Engineer: The target is ribosomal RNA small subunit methyltransferase E from Bacillales.

Target sequence: MQRYFVKPEQMTENDVVITGEDVKHISKVVRLEPGSHIECLNNQGRRTHCRIRSVDKESVAADILEDIESSPELPVYAAVAQALIKGDNLDLVVQKGTELGARSFLLFAAGRSVVKWDSSKVEKKLQRLRKIAKEAAEQSGRQYIPDISYYASTRDMMEEASTYEASLYLDEETAKSGEHHAAADIFSSRPASILALIGPEGGISRDEAQALDQSGCRPVSLGPRILRSESASLYFLSALSYHYEILR

Starting nanobody, numbered sequentially: AVQLQASGGGFVQPGGSLRLSCAASGFNRDINLVGWFRQAPGKEREFVSAIVLNKDITYYADSVKGRFTISRDNSKNTVYLQMNSLRAEDTATYYCAARPPGHHFRGDYNYWGQGTQVTVSS

Computed backbone of the complex, before any changes:
């Protein structure tokens, strides 16, 4: 069954109007017709089973048959604070991180990031990544499209990170020491929200690590192998999903 | 469903005080920010104050710092806005809103209550 996110104002108590690029997807790619069944989501927690009433060149109207009560969402609000990395790898983090249950991506220019974003181009880059997240959320059956935000420094990102009940960052010294249970202890405490900070290819600087430690962000390892930046974020989400959704 | 109910508005003279309440129900575990916003007639809605529920970290707009205090009572699922030294420019409809963690505390909130009117006039 096809899934479409709409703006909240496009969904009323009884019907939904789909506009924009999704109209072509409905009419030309999937070729749905009046009477076809779809899911529509308002990105505010409402998920509906709908039947298409009409397909026009600029809009699709559908009737809401019922609300869907089951949620595919992780039982924890999981955020990935991802240092800027090469664009193909950043796209992968957003796309696959969305599939794995991330609720938010906090992108930041770390001190050792090789990739730099021109301030005048930031919004265009975010719009592209938000489209990737929307499409991934629809394909994977998510109830929410992950938020994507950008911070010009690690310090700026950390102010927002303070709203999370638990925060952790991947630390090479912790991995080398053989201490691998800090992350599991954090997961076992079952925080309502958790943020994992993933550094760039060059790692988190000493000054950044001190600031993270002082803010209460815990250094952890995700096992004995060194993970690339994009791999670390996906592994974190996979381990979190296993802990909360699979492990008894 | 998440529901927010703002109350405690009223008429008050300049220099007076009011306490607004935001009663919340249906919060899931990932909602941890409650904010107060206000909108005067003909103006855009503006941020007033916010509290991070799990850490009691508070934020204030510059225009209200030192005069307004946000607080909460976990046992009652209620957030309060104590407004002291009120001025005519504080006249507005006040709204409470809630969201999960993430973006700027002044940003978009997911859930909104009905407003309560505060009028400051001599």
């Amino acid at each position: 069954m096809q899934r479409y996110f709409v703006k909240p104002e496009q969904m009323t108590e009884n019907d939904v109007v789909i506009t924009g690029e999704d109209v072509k997807h409905i009419s030309k790619v999937v070729r749905l017709e009046p009477g076809s069944h779809i899911e529509c989501l308002n990105n505010q927690g409402r998920r509906t089973h709908c039947r298409i009433r009409s397909v026009d060149k600029e809009s699709v109207a559908a009737d809401i048959l019922e609300d869907i009560e089951s949620s595919p969402e992780l039982p924890v609000y999981a955020a990935v604070a991802q240092a800027l990395i090469k664009g193909d790898n950043l796209d992968l983090v957003v796309q696959k991180g969305t599939e794995l249950g991330a609720r938010s991506f906090l992108l930041f220019a770390a001190g050792r990031s090789v990739v730099k974003w021109d301030s005048s181009k930031v919004e265009k880059k975010l719009q592209r990544l938000r489209k990737i997240a929307k499409e991934a959320a629809e394909q994977s059956g998510r109830q929410y499209i992950p938020d994507i935000s950008y911070y010009a420094s690690t310090r700026d990102m950390m102010e927002e990170a303070s709203t999370y009940e638990a925060s952790l960052y991947l630390d090479e010294e912790t991995a080398k020491s053989g201490e691998h249970h800090a992350a599991a202890d954090i997961f076992s405490s079952r925080p309502a929200s958790i943020l994992a900070l993933i550094g760039p290819e060059g790692g988190i600087s000493r000054d950044e690590a001190q600031a993270l430690d002082q803010s209460g962000c815990r250094p952890v390892s995700l096992g004995p192998r060194i993970l690339r930046s994009e791999s670390a974020s996906l592994y974190f989400l996979s381990a979190l999903s296993y802990h909360y959704e699979i492990l008894r | 469903a998440v529901q927010l109910q703002a109350s405690g508005g009223g008429f008050v003279q300049p220099g007076g005080s009011l306490r607004l309440s935001c009663a919340a129900s249906g919060f899931n575990r990932d909602i941890n920010l409650v904010g107060w916003f206000r909108q005067a007639p003909g103006k855009e809605r503006e941020f007033v104050s916010a509290i991070v529920l799990n850490k009691d970290i508070t934020y204030y707009a510059d225009s209200v710092k030192g005069r307004f205090t946000i607080s909460r009572d976990n046992s009652k699922n209620t957030v309060y806005l104590q407004m002291n030294s009120l001025r005519a420019e504080d006249t507005a409809t006040y709204y409470c809103a809630a969201r999960p963690p993430g973006h700027h505390f002044r940003g978009d909130y997911n859930y909104w209550g009905q407003g309560t009117q505060v009028t400051v006039s001599s």

Analyst: All structures here, and all verdicts on whether a swap strengthens, weakens or maintains binding, are computed rather than measured.

Engineer: The first design is H103R, in the binder's CDR3. What does the histidine touch, and how does arginine compare?

Analyst: H103 rests against target D147 and S149, hydrogen-bonds to S149, and bonds through its backbone to target E160. The swap scores about level with the start, which remains the incumbent. R103 forms a salt bridge with D147, but binder R99 loses its own bridge to that residue, so the design probably just trades one charge pair for another.

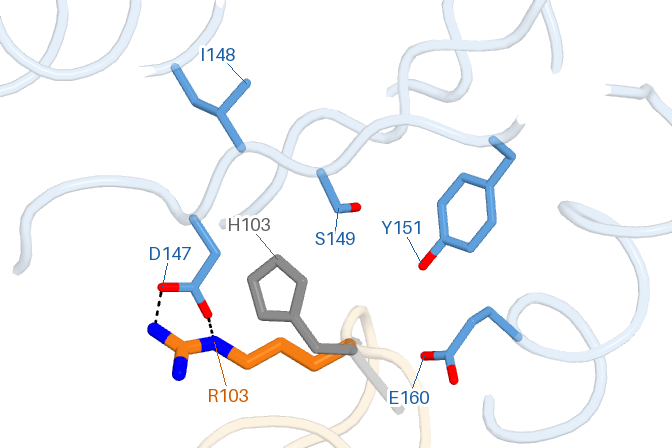
H103R beside target D147, S149 and E160, with the old side chain gray, the new one orange and target residues blue. Here and below, any dashes link polar atoms that lie close in one sampled model; the description keeps to bonds found in a majority of the models.

Engineer: What about Y111F, further along CDR3?

Analyst: Y111 only grazes target Q44 and Y144. Removing its hydroxyl is predicted to be harmless, with no gain to carry forward. F111 still brushes Q44, while binder R99 loses its salt bridge to target D147. The hydroxyl seems dispensable.

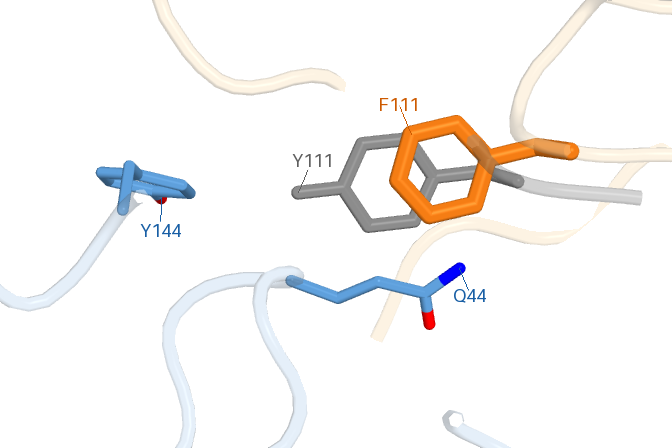
Y111F with target Q44 and Y144.

Engineer: And Y111L at the same position?

Analyst: Replacing that lightly contacting tyrosine with leucine scores below the incumbent. The binder can no longer be placed reliably on the target. Since phenylalanine is tolerated, the aromatic ring may matter, perhaps as support for the base of CDR3.

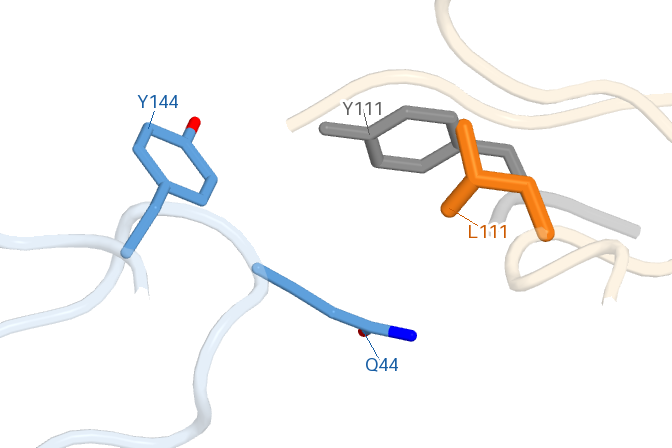
Y111L with target Q44 and Y144.

Engineer: How does G102D fare, also in CDR3?

Analyst: G102 makes glancing contact with target Y151, E160, T163 and Y164. Aspartate is predicted to be harmful, and no dependable binding arrangement emerges. It may crowd a spot with little room, restrict the loop's backbone, or bring negative charge too near E160.

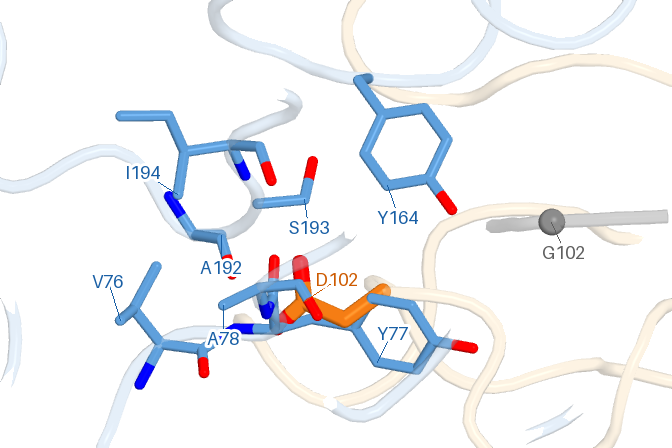
G102D laid onto the earlier design's pose, with target Y77, Y164, A192 and S193.

Engineer: Back at binder position 111, what does Y111I do?

Analyst: It again removes the tyrosine that skims target Q44 and Y144, and the design scores below the incumbent. Its placement is uncertain too. Taken with leucine and phenylalanine, this suggests that being hydrophobic is not enough here and that a flat ring fits better.

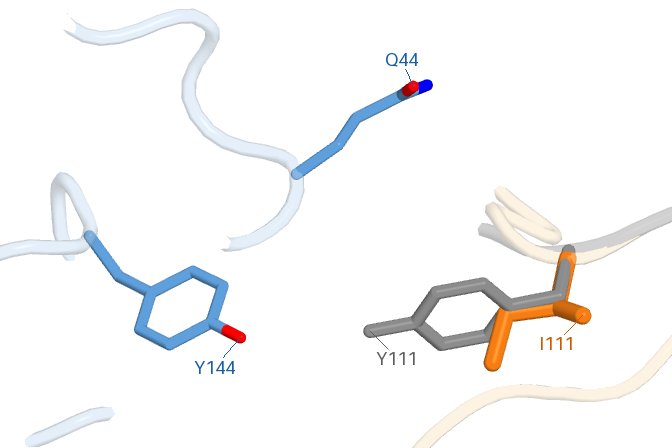
Y111I laid onto the earlier design's pose, with target Q44 and Y144.

Engineer: What happens with H103G?

Analyst: This removes the side chain lying against target D147 and S149. The swap is predicted to be helpful, and this design becomes the incumbent. The G103 backbone hydrogen-bonds to target D147 and Y151. Binder H104 settles against Y151, and binder F105 meets target E159 and makes a backbone bond to E160. Meanwhile, binder R29 lets go of target R190 and A192, and binder P101 leaves target T163. Glycine probably lets the loop lie closer than either histidine or arginine allows.

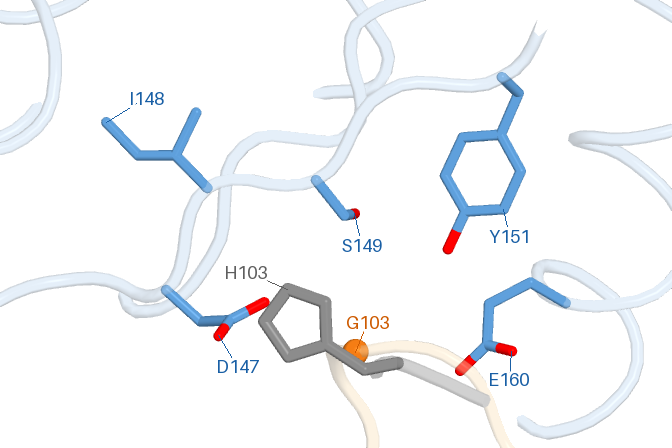
H103G with target D147, S149, Y151 and E160.

Engineer: With H103G carried forward, how does N32D in CDR1 do?

Analyst: N32 hydrogen-bonds to the backbone of target T163. The design scores far below the incumbent and has no trustworthy docked position. Asparagine's amide can donate a hydrogen bond to a backbone carbonyl, whereas aspartate normally cannot. The swap probably leaves a negative charge facing an oxygen it cannot satisfy.

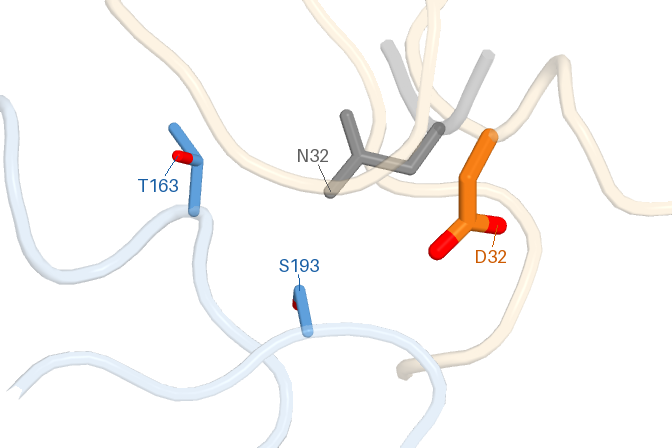
N32D with target T163 and S193.

Engineer: What about H104G, in CDR3?

Analyst: In the incumbent, H104 leans on target Y151. Glycine here is predicted to be harmful. G104 makes a backbone hydrogen bond to target E160, but the ring contact disappears, as does the bond from binder G103 to target D147. A run of glycines from 102 to 104 may also leave the loop too floppy.

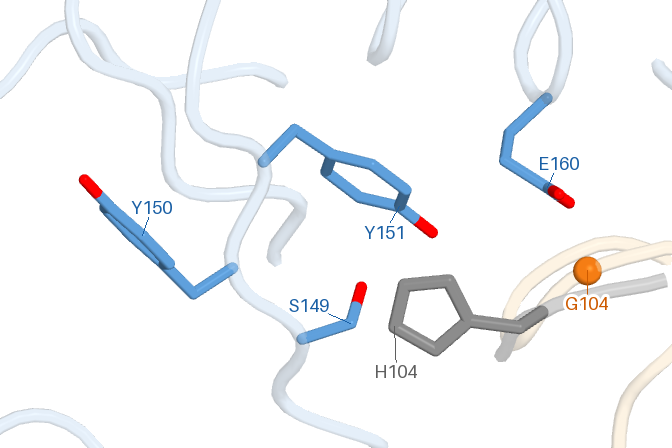
H104G with target S149, Y150, Y151 and E160.

Engineer: And G102P?

Analyst: The G102 backbone now hydrogen-bonds to target Y164. Proline scores below the incumbent. It presses against target Y77, T163 and Y164, and the binder shifts, bringing its V52 against target S162 and its Y59 against target E159. However, binder D30 loses its salt bridge to target R103, and binder P101 loses its hold on Y77. Proline lacks a backbone NH and restricts the turn. Together with the aspartate result, this suggests the position needs glycine's small size or freedom.

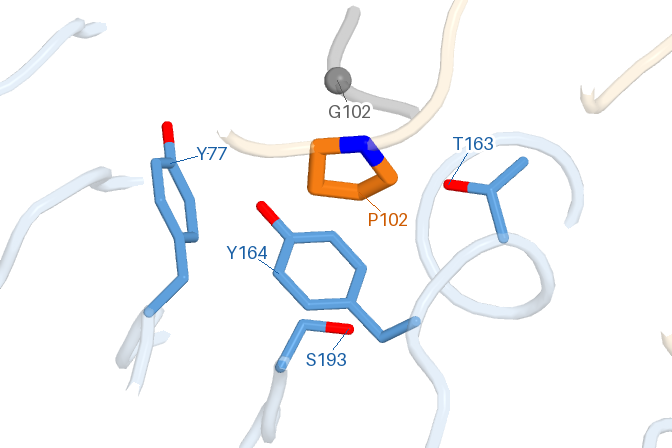
G102P, with the old binder laid onto the new pose, near target Y77, T163 and Y164.

Engineer: How does L33W in CDR1 compare?

Analyst: L33 sits against target T163. Tryptophan is predicted to be very harmful. It still meets T163, and binder G102 and G103 gain backbone bonds to target E160. But the binder loses the hydrogen bonds from Y59 to target S162 and from G102 to target Y164, along with the F105 contact on target E159. The large ring probably displaces its neighbors.

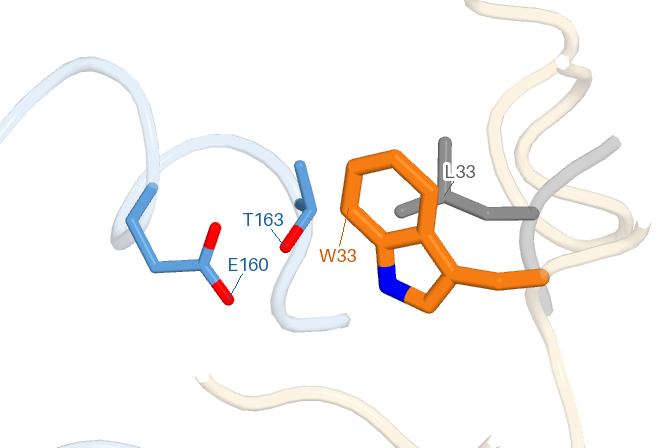
L33W with target E160 and T163.

Engineer: In CDR2, what does V52N do?

Analyst: V52 also lies against target T163. Asparagine scores above the incumbent, so V52N is kept alongside H103G. N52 hydrogen-bonds to the T163 backbone, binder Y59 gains contact with T163, and binder R99 forms a salt bridge with target E160, although binder G102 loses its bond to target Y164. An amide probably suits this accessible stretch of backbone, to which valine's side chain cannot hydrogen-bond.

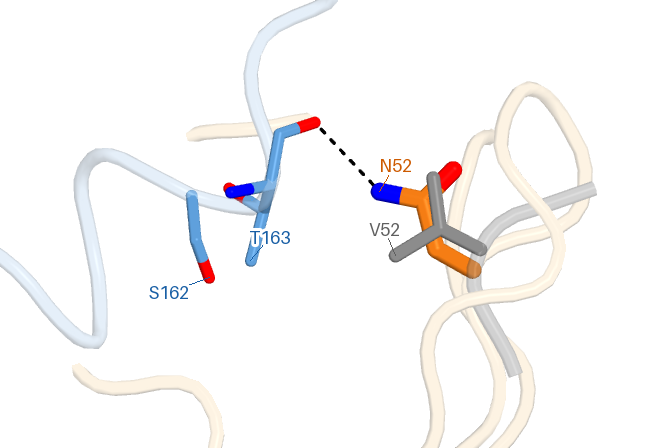
V52N with target S162 and T163.

Engineer: On that background, what about L33V?

Analyst: This shortens the leucine that touches target T163, and the design scores far below the incumbent. V33 still reaches T163, and binder P100 gains contact with target Y77. Binder N52 stays against T163 but moves its hydrogen bond to the backbone of target S162. Binder Y59 leaves T163, and binder G103 loses its bond to target D147. Since both a larger and a smaller residue do badly, leucine may set the spacing for the surrounding contacts.

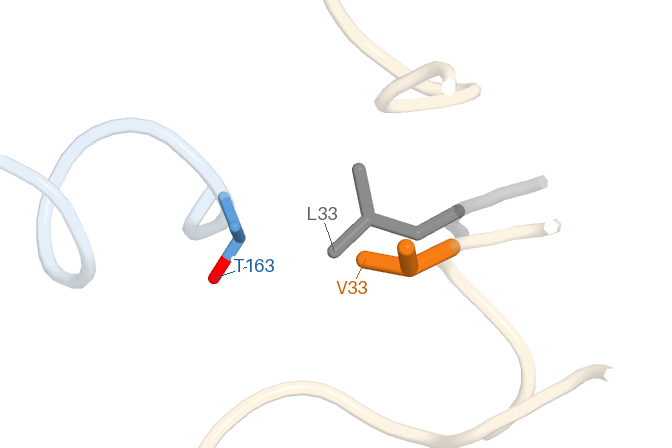
L33V with target T163.

Engineer: How does F105G in CDR3 turn out?

Analyst: F105 spreads across target E159, E160 and T163, with a backbone hydrogen bond to E160. The swap is predicted to be strongly harmful, leaving no reliable model of the complex. The ring probably anchors the loop on this helix by covering the threonine and the nonpolar stems of the glutamates.

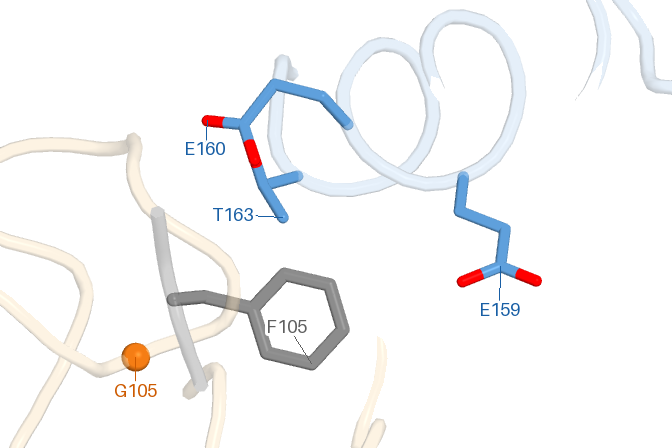
F105G with target E159, E160 and T163.

Engineer: What about P100I, in the same loop?

Analyst: P100 only brushes target Y77. Isoleucine scores far above the incumbent and is carried forward with H103G and V52N. I100 itself just grazes target R103, so its own contacts do not explain the gain. Elsewhere, binder R29 regains target A192 and the R190 backbone, and binder N54 meets target E165, while binder Y59 leaves target T163. Releasing proline's backbone constraint, or filling space within the binder, may seat the loops better.

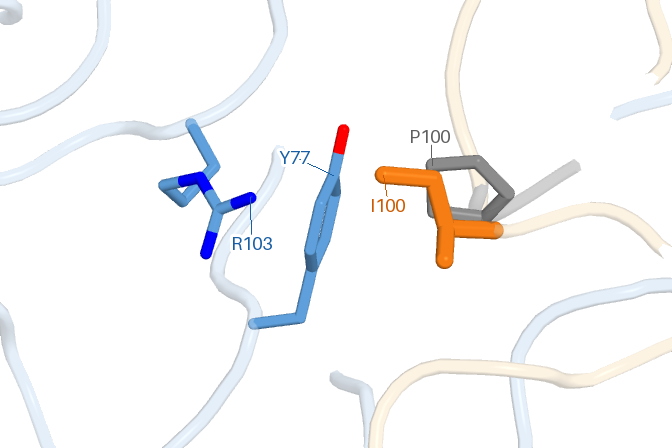
P100I with target Y77 and R103.

Engineer: And R29V, in CDR1?

Analyst: R29 hydrogen-bonds to the backbones of target P75 and R190 and lies along target A192. Valine is predicted to be harmless but no better, so the incumbent stays. V29 keeps only a faint touch on A192. The arginine's bonds may barely repay the cost of immobilizing a long side chain and stripping away its water.

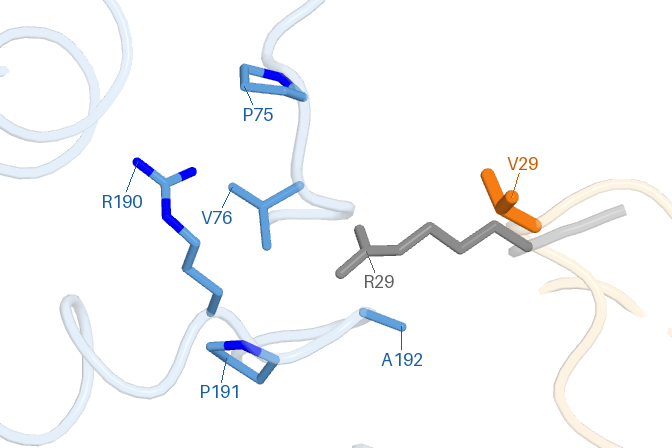
R29V with target P75, R190 and A192.

Engineer: What does R106Y do in CDR3?

Analyst: R106 forms a salt bridge with target E159. With tyrosine, the design scores below the incumbent. Y106 finds no lasting partner on the target, and binder F105 slips off target T163, though binder R99 gains a hydrogen bond to that threonine. Positive charge probably suits this acidic patch and helps hold the neighboring ring in place.

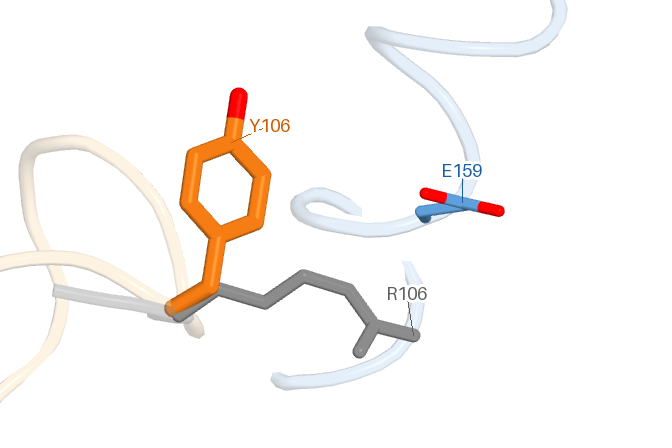
R106Y with target E159.

Engineer: How about P101W?

Analyst: Binder P101 nestles against target Y77 and Y164, and its backbone hydrogen-bonds to Y77. This swap is predicted to be very harmful. W101 keeps those contacts and adds target T163 and S193, and binder Y59 also reaches T163. Yet binder D30 loses its salt bridge to target R103, and binder R29 loses target R190 and A192. The extra bulk may push CDR1 away, and the loop may miss proline's rigidity.

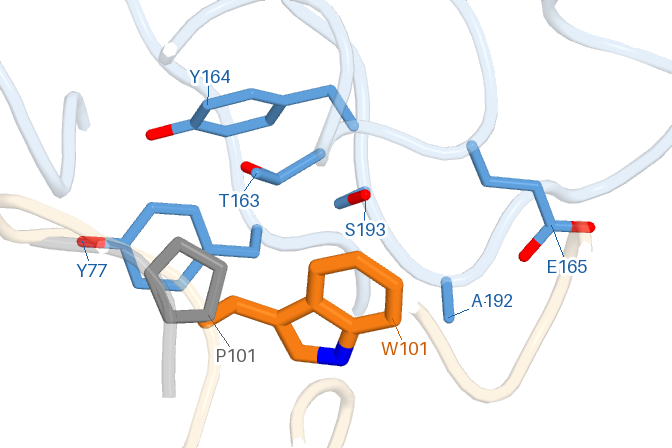
P101W with target Y77, T163, Y164 and S193.

Engineer: Which design is best overall?

Analyst: The incumbent carrying V52N, P100I and H103G. It scores far above the start, and its interface is predicted with confidence.

Final sequence: AVQLQASGGGFVQPGGSLRLSCAASGFNRDINLVGWFRQAPGKEREFVSAINLNKDITYYADSVKGRFTISRDNSKNTVYLQMNSLRAEDTATYYCAARIPGGHFRGDYNYWGQGTQVTVSS

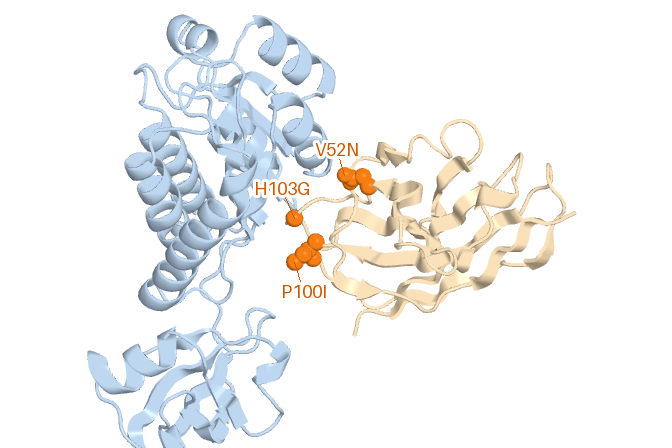
The whole final complex, with the target pale blue, the binder pale orange and the side chains changed by V52N, P100I and H103G as orange spheres.

Engineer: So what does this target want from a binder?

Analyst: The predictions favor a close fit around target residues E159 to E165. Their backbone takes hydrogen bonds from polar side chains at binder N32, N52, K55 and Y59. Target T163 is covered by a medium-sized leucine at binder position 33 and an aromatic ring at 105. Complementary charges flank this center, with binder R99 and R106 facing target E160 and E159, and binder D30 facing target R103.

Within CDR3, the predictions favor isoleucine at 100, a compact proline at 101 against target Y77 and Y164, glycines at 102 and 103, and histidine at 104 against target Y151. Binder position 111 appears to need an aromatic ring despite its slight contact, whereas position 29 tolerates valine despite the bonds lost.

They disfavor aspartate at binder positions 32 and 102, proline at 102, resizing L33, bulk at 101, stripping the rings from 104 or 105, and giving up the charge at 106. A swap that adds local contacts can still lower predicted binding when the neighboring loops lose theirs.